# Substitutions in a minibinder against LolA

The target was LolA, the outer-membrane lipoprotein carrier protein of Gammaproteobacteria.

Target sequence: MKLIYLSLILFAPFTFTNDLTNIFNKAIEKANLSFTQSSINPYTNSIDKSEGRIIRDQENLIFYIDTPFKEKYELSKKEIVITDLELDQISNIQLEEISNNTLIEIFLNGLSSNNANYDLDYNEDTILIKSSANEGYNQIEVKFKNSKIYYLKYRDNLEIENLIMFDKLAAN

Starting binder: MEKVKELLEENGSFKEEFSQPGPLFRILQEVELFEDEDGKFKVAVLNLNGSKSNDSEHVFDSFEEAAEFLERVLERAVR

The two are predicted to dock like this:
């Protein structure tokens, strides 16, 4: 009986931090996710909300915005193609020209604990991602709940807080 | 609408910069309404996040049609 207690104690402390990275990477590898995005409107101090979906298409990720206006964002290694589906307006941004592109690269390629471009800090059910190139403005927080991505919080290139919630997937 | 027309007449174009929250980054844009040399009205939207972004141009026979399209573009704006 005493030997059994000692064995249980020895196994308890071993494995809590790397699982979150694997959960994130599994979710985006075959992404089929719904989300809500909230952003502070800097002119009205109200919160702008959108709803959308993330779908993996081979090496590319596609973000559809379903509300308030229908949009399509096609993320690839070199560019993002943005289509306003209601106006039939298309634009294109080279990925290298986007300041604060750490999040985009993470969604395309996955999280790695050995990436020179950012550091990971783990706290319970949270990964804090600190970009090596973007001092203080680009702290990304990923929260997990029930072994799934719960939310993503980041400050954008205008220092505006954004929250992407994935709990709509669990509720629906 | 009258402000857009006034600025078109005074400056040769109406221009406005705006942003909207995209997934994972904020999109920076400029919209311009102007009359071309053929007497047509154009609305051009330029992405400001990069220097190599393609413009999207929309051509209209009248100011009123161009202004209506401009208003639809500006509905997306967070300014």
């Amino acid at each position: 009986m005493k030997l059994i207690y000692l064995s249980l104690i020895l196994f308890a402390p071993f494995t809590f931090t790397n699982d979150l990275t694997n959960i994130f990477n599994k979710a985006i590898e075959k992404a089929n996710l719904s989300f809500t995005q909230s952003s502070i409107n800097p002119y009205t101090n109200s919160i702008d909300k959108s709803e959308g979906r993330i779908i993996r298409d081979q090496e590319n990720l596609i973000f559809y915005i379903d509300t308030p206006f229908k949009e399509k964002y096609e993320l690839s290694k070199k560019e993002i193609v943005i289509t306003d589906l209601e106006l039939d307006q298309i634009s294109n941004i080279q990925l290298e020209e986007i300041s604060n592109n750490t999040l985009i690269e993470i969604f395309l390629n996955g999280l790695s604990s050995n990436n020179a471009n950012y550091d990971l800090d783990y706290n319970e059910d949270t990964i804090l991602i600190k970009s090596s190139a973007n001092e203080g403005y680009n702290q990304i927080e990923v929260k997990f709940k029930n072994s799934k991505i719960y939310y993503l919080k980041y400050r954008d290139n205008l220092e505006i807080e954004n929250l992407i919630m994935f709990d709509k997937l669990a509720a629906n | 609408m009258e402000k857009v027309k006034e600025l078109l007449e005074e400056n040769g174009s109406f221009k406005e910069e705006f942003s909207q929250p995209g997934p994972l980054f904020r999109i920076l844009q400029e919209v311009e309404l102007f009359e071309d040399e053929d007497g047509k009205f154009k609305v051009a939207v330029l992405n400001l996040n990069g220097s190599k972004s393609n413009d999207s141009e929309h051509v209209f026979d009248s100011f009123e049609e161009a202004a209506e399209f401009l208003e639809r573009v500006l509905e997306r704006a967070v300014r």

All structures and changes in binding were computed predictions, and none was checked by experiment.

## Step 1: Asn47Pro, Lys52His, Phe69Pro

In the starting binder, Asn47, Lys52 and Phe69 touched target Ile93, Glu97 and Leu87, respectively. Replacing them was predicted to be harmful. The backbone hydrogen bond from position 52 to Glu97 vanished, and prolines probably strained a binder strand and helix.

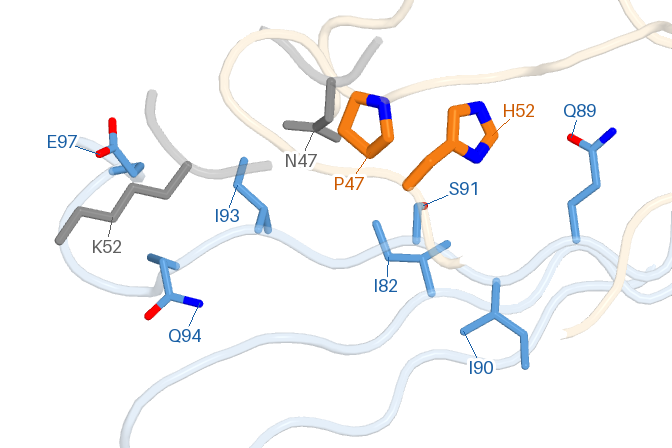
Asn47Pro and Lys52His (old side chains gray, new orange) near target Ser91, Ile93 and Glu97 (blue). Throughout, dashed lines are the polar contacts of just the one model drawn; the text goes by what most predictions agree on, which may be fewer bonds.

## Step 2: Leu24Asp, Asn47Arg, Glu75Leu

Binder loop residue Leu24 nestled among target Phe63, Leu103, Ile104 and Phe107; Asn47 met target Ile93, and Glu75 target Phe69. This set was predicted to be very harmful. The binder shifted and Asp24 lost both aromatic neighbors, suggesting that the hydrophobic pocket disfavored charge.

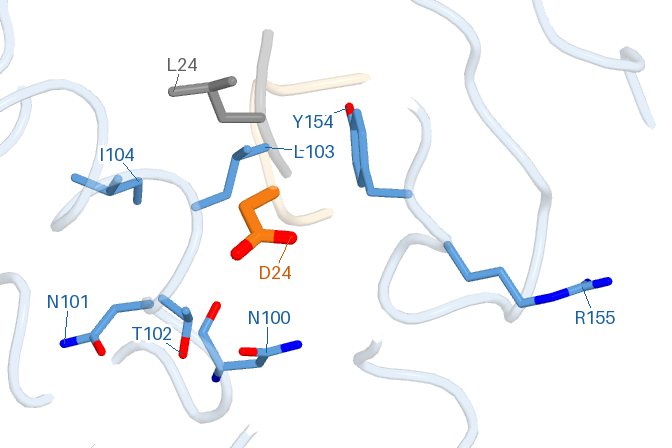
Leu24Asp near target Leu103 and Ile104.

## Step 3: Gly22Thr, Arg26Val, Asn49Lys

Gly22 hydrogen-bonded to target Gln37 and Tyr154, Arg26 formed a salt bridge with target Asp156, and Asn49 touched target Ile93. The substitutions were predicted to be harmless, but offered no gain and were dropped. Val26 still touched Asp156, and new backbone hydrogen bonds nearby may have offset the lost bridge.

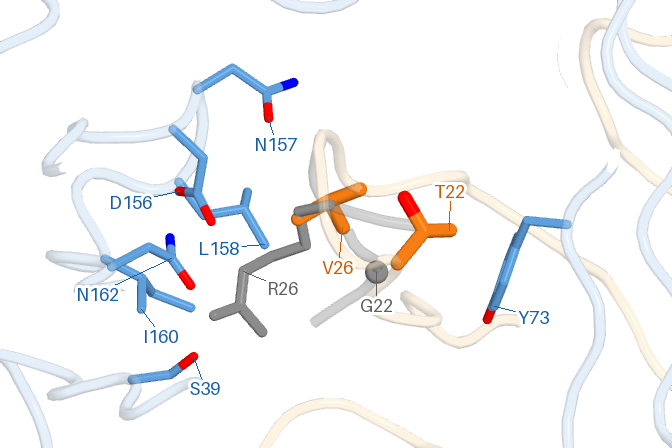
Arg26Val and Gly22Thr near target Tyr73, Asp156 and Leu158.

## Step 4: Pro23Glu, Arg26Tyr, Phe69Ile

Pro23 lay against target Phe63 and Tyr73, Arg26 paired with target Asp156, and binder Phe69 met target Leu87. The combination was predicted to be very harmful. No reliable binding arrangement emerged, so contacts could not explain the loss.

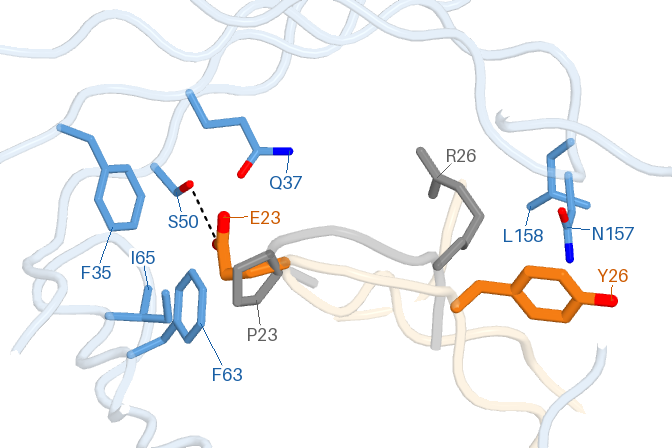
Arg26Tyr and Pro23Glu near target Phe63 and Leu158.

## Step 5: Pro23Asn, Asn54His, Arg76His

Pro23 touched target Phe63 and Tyr73, Asn54 grazed target Asn92, and helical Arg76 formed salt bridges with target Asp84 and Glu86. Changing them was predicted to be very harmful. The binder moved, Asn23 lost Phe63, and His76 kept neither bridge; either loss could have contributed.

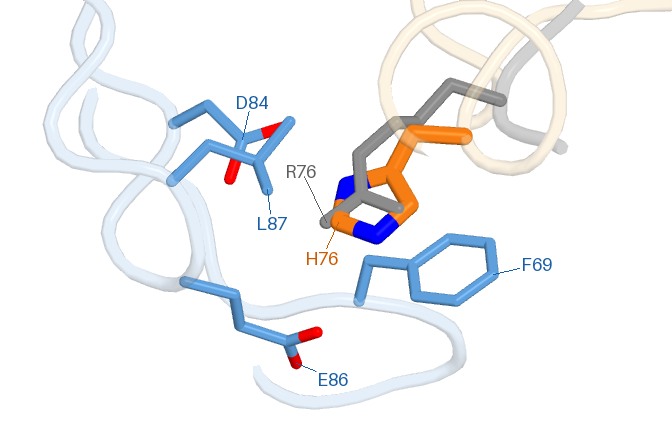
Arg76His near target Asp84 and Glu86.

## Step 6: Leu24Ile, Ser51Asn, Lys52Val

Leu24 occupied the target's hydrophobic pocket, while the Ser51 and Lys52 backbones hydrogen-bonded to target Glu97. This step was predicted to be harmless but was not kept. Ile24 retained target Phe63 and Phe107, suggesting that a similar aliphatic side chain could serve.

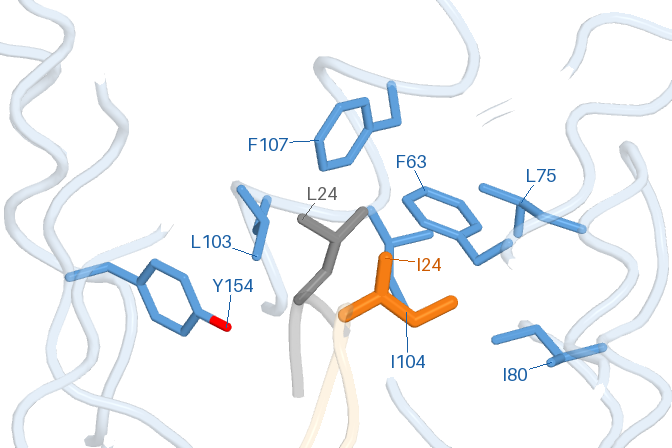
Leu24Ile near target Phe63, Ile80 and Phe107.

## Step 7: Leu24Glu, Lys52Leu, Arg76His

Leu24 sat in the pocket, Lys52 held target Glu97, and Arg76 paired with target Asp84 and Glu86. Their replacement was predicted to be very harmful. The binder could not be placed reliably; burying an acid and removing a positive charge were plausible causes.

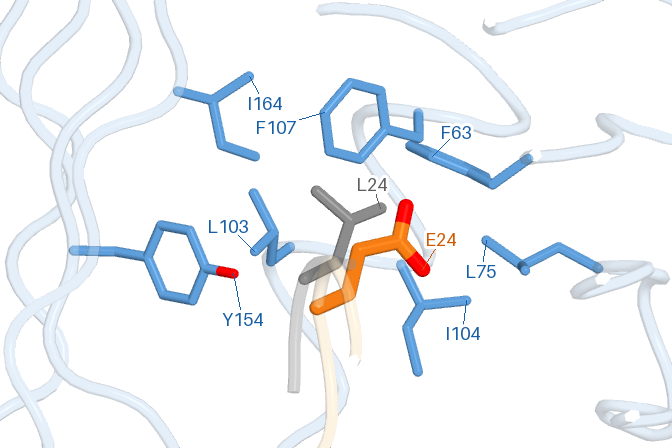
Leu24Glu near target Phe63, Leu103 and Phe107.

## Step 8: Phe25Tyr, Val45Pro, Arg76Lys

Strand residue Phe25 contacted target Ile80, Ile93, Ile98 and Ile104; Val45 met target Gln89, and Arg76 the target's acidic pair. The trio was predicted to be very harmful. Tyr25 kept those isoleucines, while Lys76 exchanged target Glu86 for Glu71. A hydroxyl in oily surroundings or a proline within a strand may have been costly.

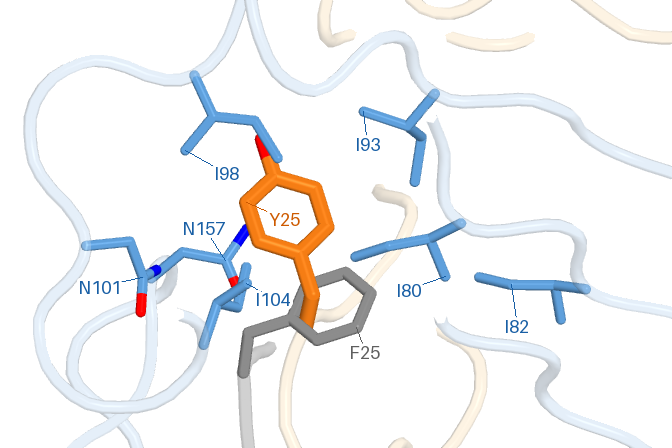
Phe25Tyr among target Ile80, Ile93, Ile98 and Ile104.

## Step 9: Phe25Ile, Ser51Pro, Val78Pro

Phe25 lay among the target isoleucines, Ser51 bonded to target Glu97, and Val78 touched target Asn41 and Asp48. Together the substitutions were predicted to be very harmful. Ile25 reached only target Ile98, Pro51 lost the hydrogen bond, and Pro78 lost Asn41, leaving no single clear cause.

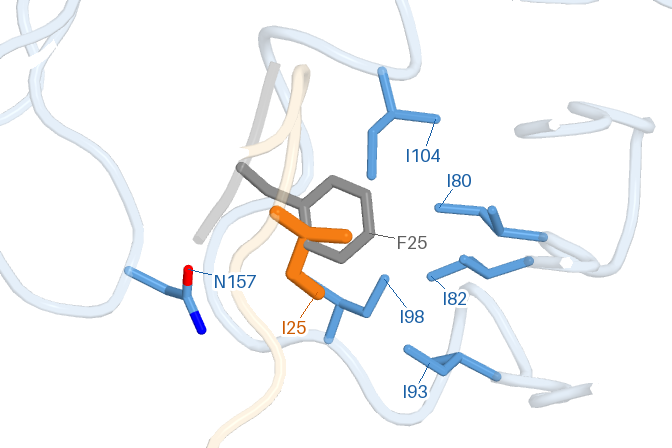
Phe25Ile near target Ile93 and Ile98.

## Step 10: Leu24Phe, Arg72Ile, Glu75Trp

Leu24 filled the pocket; on the binder helix, Arg72 hydrogen-bonded to target Glu86's backbone and Glu75 touched target Phe69. This variant was predicted to be very harmful. No dependable complex was modelled, so crowding by the larger rings remained a guess.

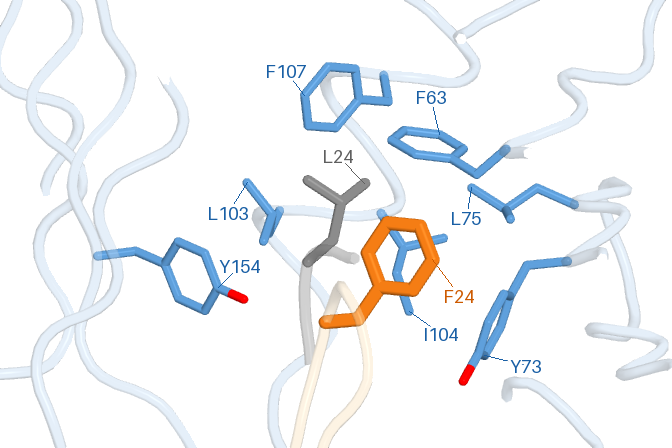
Leu24Phe near target Phe63 and Phe107.

## Step 11: Pro23Tyr, Leu24Ile, Arg26Val

Binder Pro23 and Leu24 shared target Phe63, and Arg26 paired with target Asp156. Substituting all three was predicted to be very harmful. The binder shifted, leaving Ile24 with only Phe63. The other two substitutions had each appeared in harmless steps, which cast suspicion on bulky Tyr23, though the combination could have been responsible.

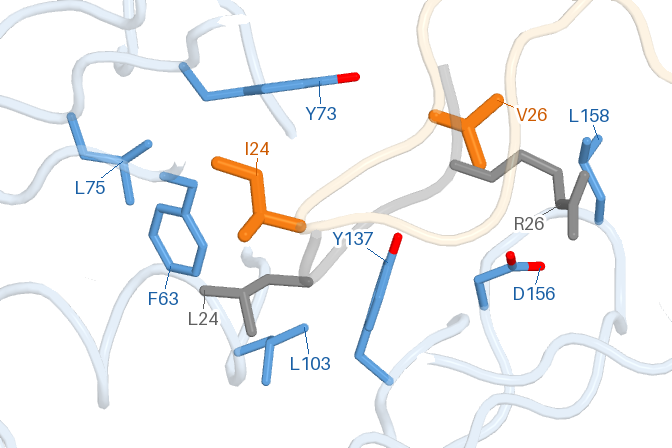
Leu24Ile and Arg26Val near target Phe63, Asp156 and Leu158.

## Step 12: Pro21Asn, Val73Phe, Val78Ala

Pro21 skimmed target Ser39 and Asn162, Val73 grazed target Leu87, and Val78 met target Asn41 and Asp48. The changes were predicted to be very harmful. Asn21 gained hydrogen bonds and Phe73 leaned on Leu87, but losing proline's rigidity or contacts elsewhere perhaps outweighed this.

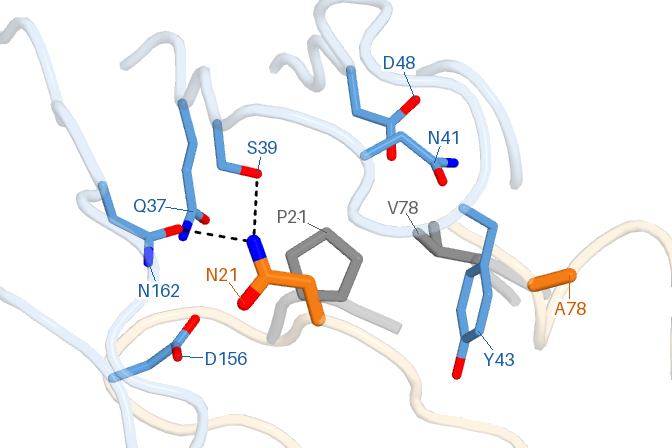
Pro21Asn and Val78Ala near target Ser39, Asn41 and Asn162.

## Step 13: Pro21Leu, Asn49Val, Val78Leu

Pro21 lightly contacted target Gln37 and Ser39, Asn49 touched target Ile93, and Val78 met target Asn41 and Asp48. This too was predicted to be very harmful. Leu21 and Val49 gained contacts, but Leu24 lost its backbone bond to target Tyr154, possibly reflecting a disturbed loop.

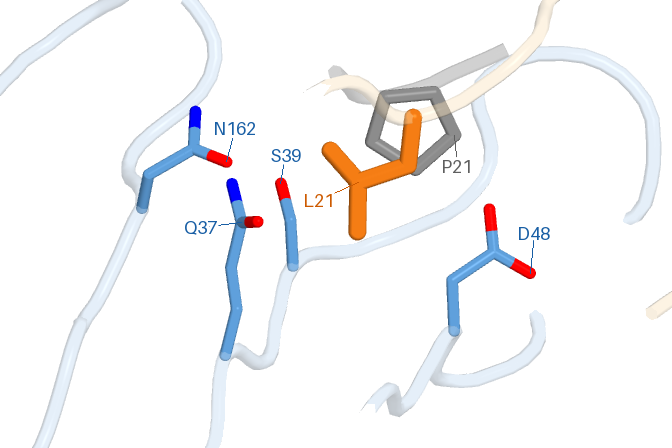
Pro21Leu near target Gln37, Ser39 and Asp48.

## Step 14: Gly50Ser, Phe69Tyr, Val73Ser

Gly50 scarcely reached target Glu97; binder Phe69 rested on target Leu87, which Val73 grazed. The set was predicted to be helpful and replaced the starting binder as the best design so far. Ser50 hydrogen-bonded to Glu97, Tyr69 to Leu87's backbone, and both Tyr69 and Ser73 to target Gln89. The added hydroxyls probably suited these polar partners, though none was tested alone.

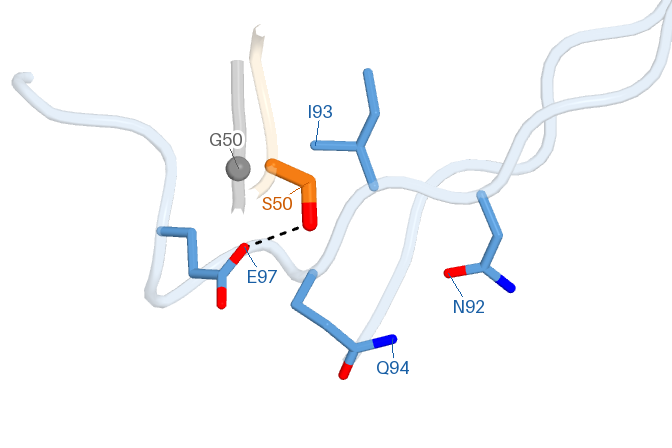
Gly50Ser near target Ile93 and Glu97.

## Step 15: Ser19Thr, Ile27Leu, Val78Ser

In that design, Ser19 hydrogen-bonded to target Tyr43, Ile27 touched target Tyr73, and Val78 brushed target Asp48. Predicted to be harmless, the substitutions were not carried forward. Leu27 added target Ile82 and Ser78 bonded to Asp48, perhaps balancing the lost Tyr43 bonds.

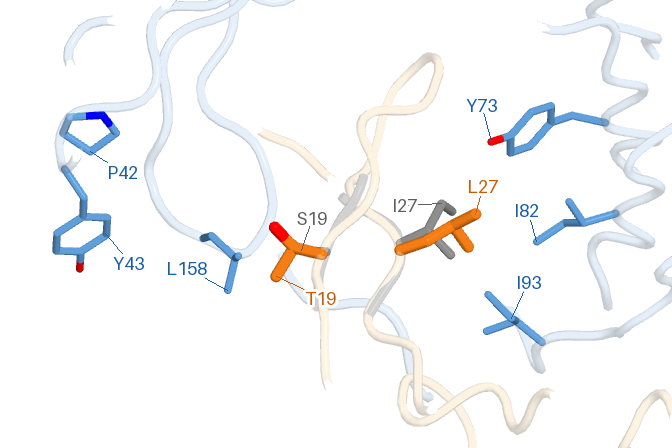
Ile27Leu and Ser19Thr near target Tyr43, Tyr73 and Ile82.

## Step 16: Phe25Ile, Gln29Lys, Ser51Pro

Phe25 occupied the target's isoleucine cluster, Gln29 grazed target Gln89, and Ser51 hydrogen-bonded to target Glu97. These substitutions were predicted to be helpful and were all kept. Ile25 touched only target Ile98, Pro51 rested against Glu97, and binder Gln20 gained hydrogen bonds to target Glu71 and Tyr73.

Lys29 hardly engaged the target, so contacts explained little. The contrast with step 9 might have reflected the step 14 background, Lys29 itself or the absence of Val78Pro.

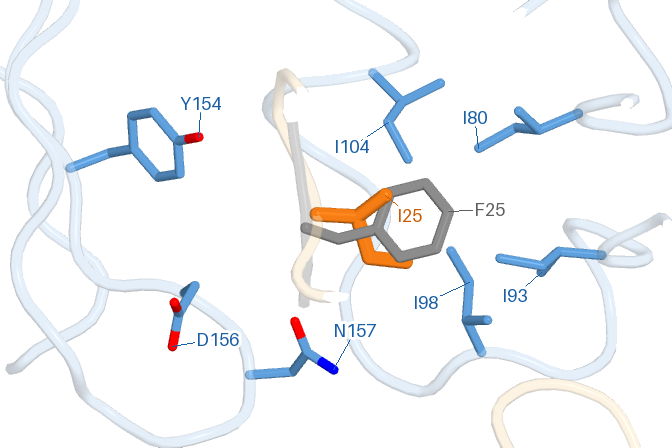
Phe25Ile near target Ile80, Ile98 and Ile104.

## Step 17: Gln20His, Ser50Asn, Ser73Tyr

In the best design so far, Gln20 hydrogen-bonded to target Glu71 and Tyr73, Ser50 to target Gln94 and Glu97, and Ser73 to target Gln89. Replacing them was predicted to be very harmful. His20 kept only Glu71 and Asn50 lost its hydrogen bonds, suggesting that larger side chains fitted this polar network poorly.

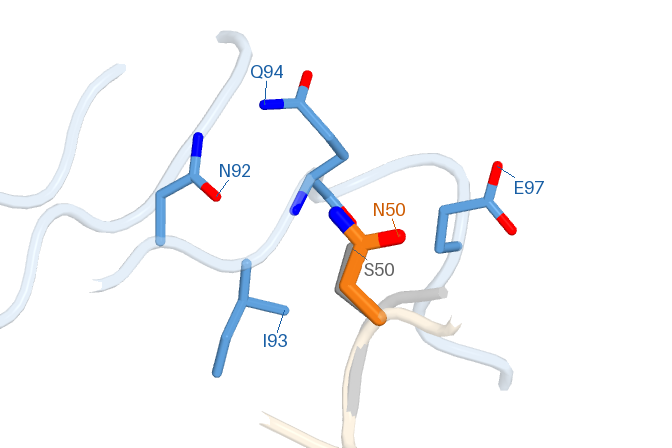
Ser50Asn near target Gln94 and Glu97.

## What LolA wants from a binder

The overall best design combined steps 14 and 16 and was predicted to bind far better than the start.

Final sequence: MEKVKELLEENGSFKEEFSQPGPLIRILKEVELFEDEDGKFKVAVLNLNSPKSNDSEHVFDSFEEAAEYLERSLERAVR

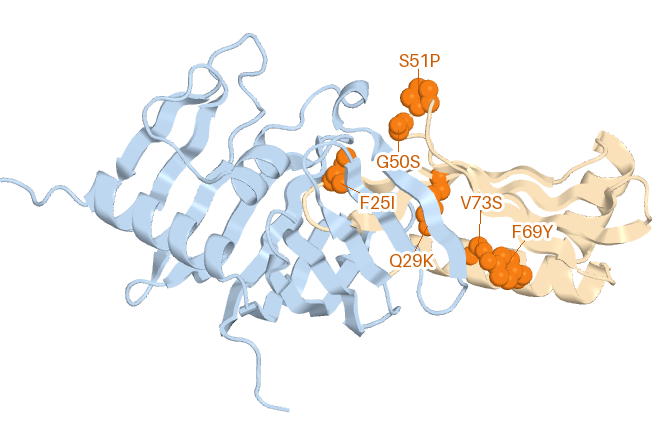
The final complex, with LolA pale blue, the binder pale orange and substituted side chains as orange spheres.

The predictions favored a nonpolar center: binder Pro23 against target Phe63 and Tyr73, leucine (or, in one setting, isoleucine) at 24, and hydrophobic residues at 25 and 27. Around it, they favored Arg76 facing target Asp84 and Glu86, Gln20 bonding to target Glu71 and Tyr73, Ser50 beside target Glu97, and Tyr69 and Ser73 beside target Gln89. Arg26 paired with target Asp156, though that bridge appeared dispensable.

They disfavored sets that placed an acid or phenylalanine at binder position 24, replaced Pro21, Pro23 or Arg76, or put proline at strand positions 45 or 47. Because substitutions always came in groups, these preferences remained inferences, and their value could depend on the rest of the binder.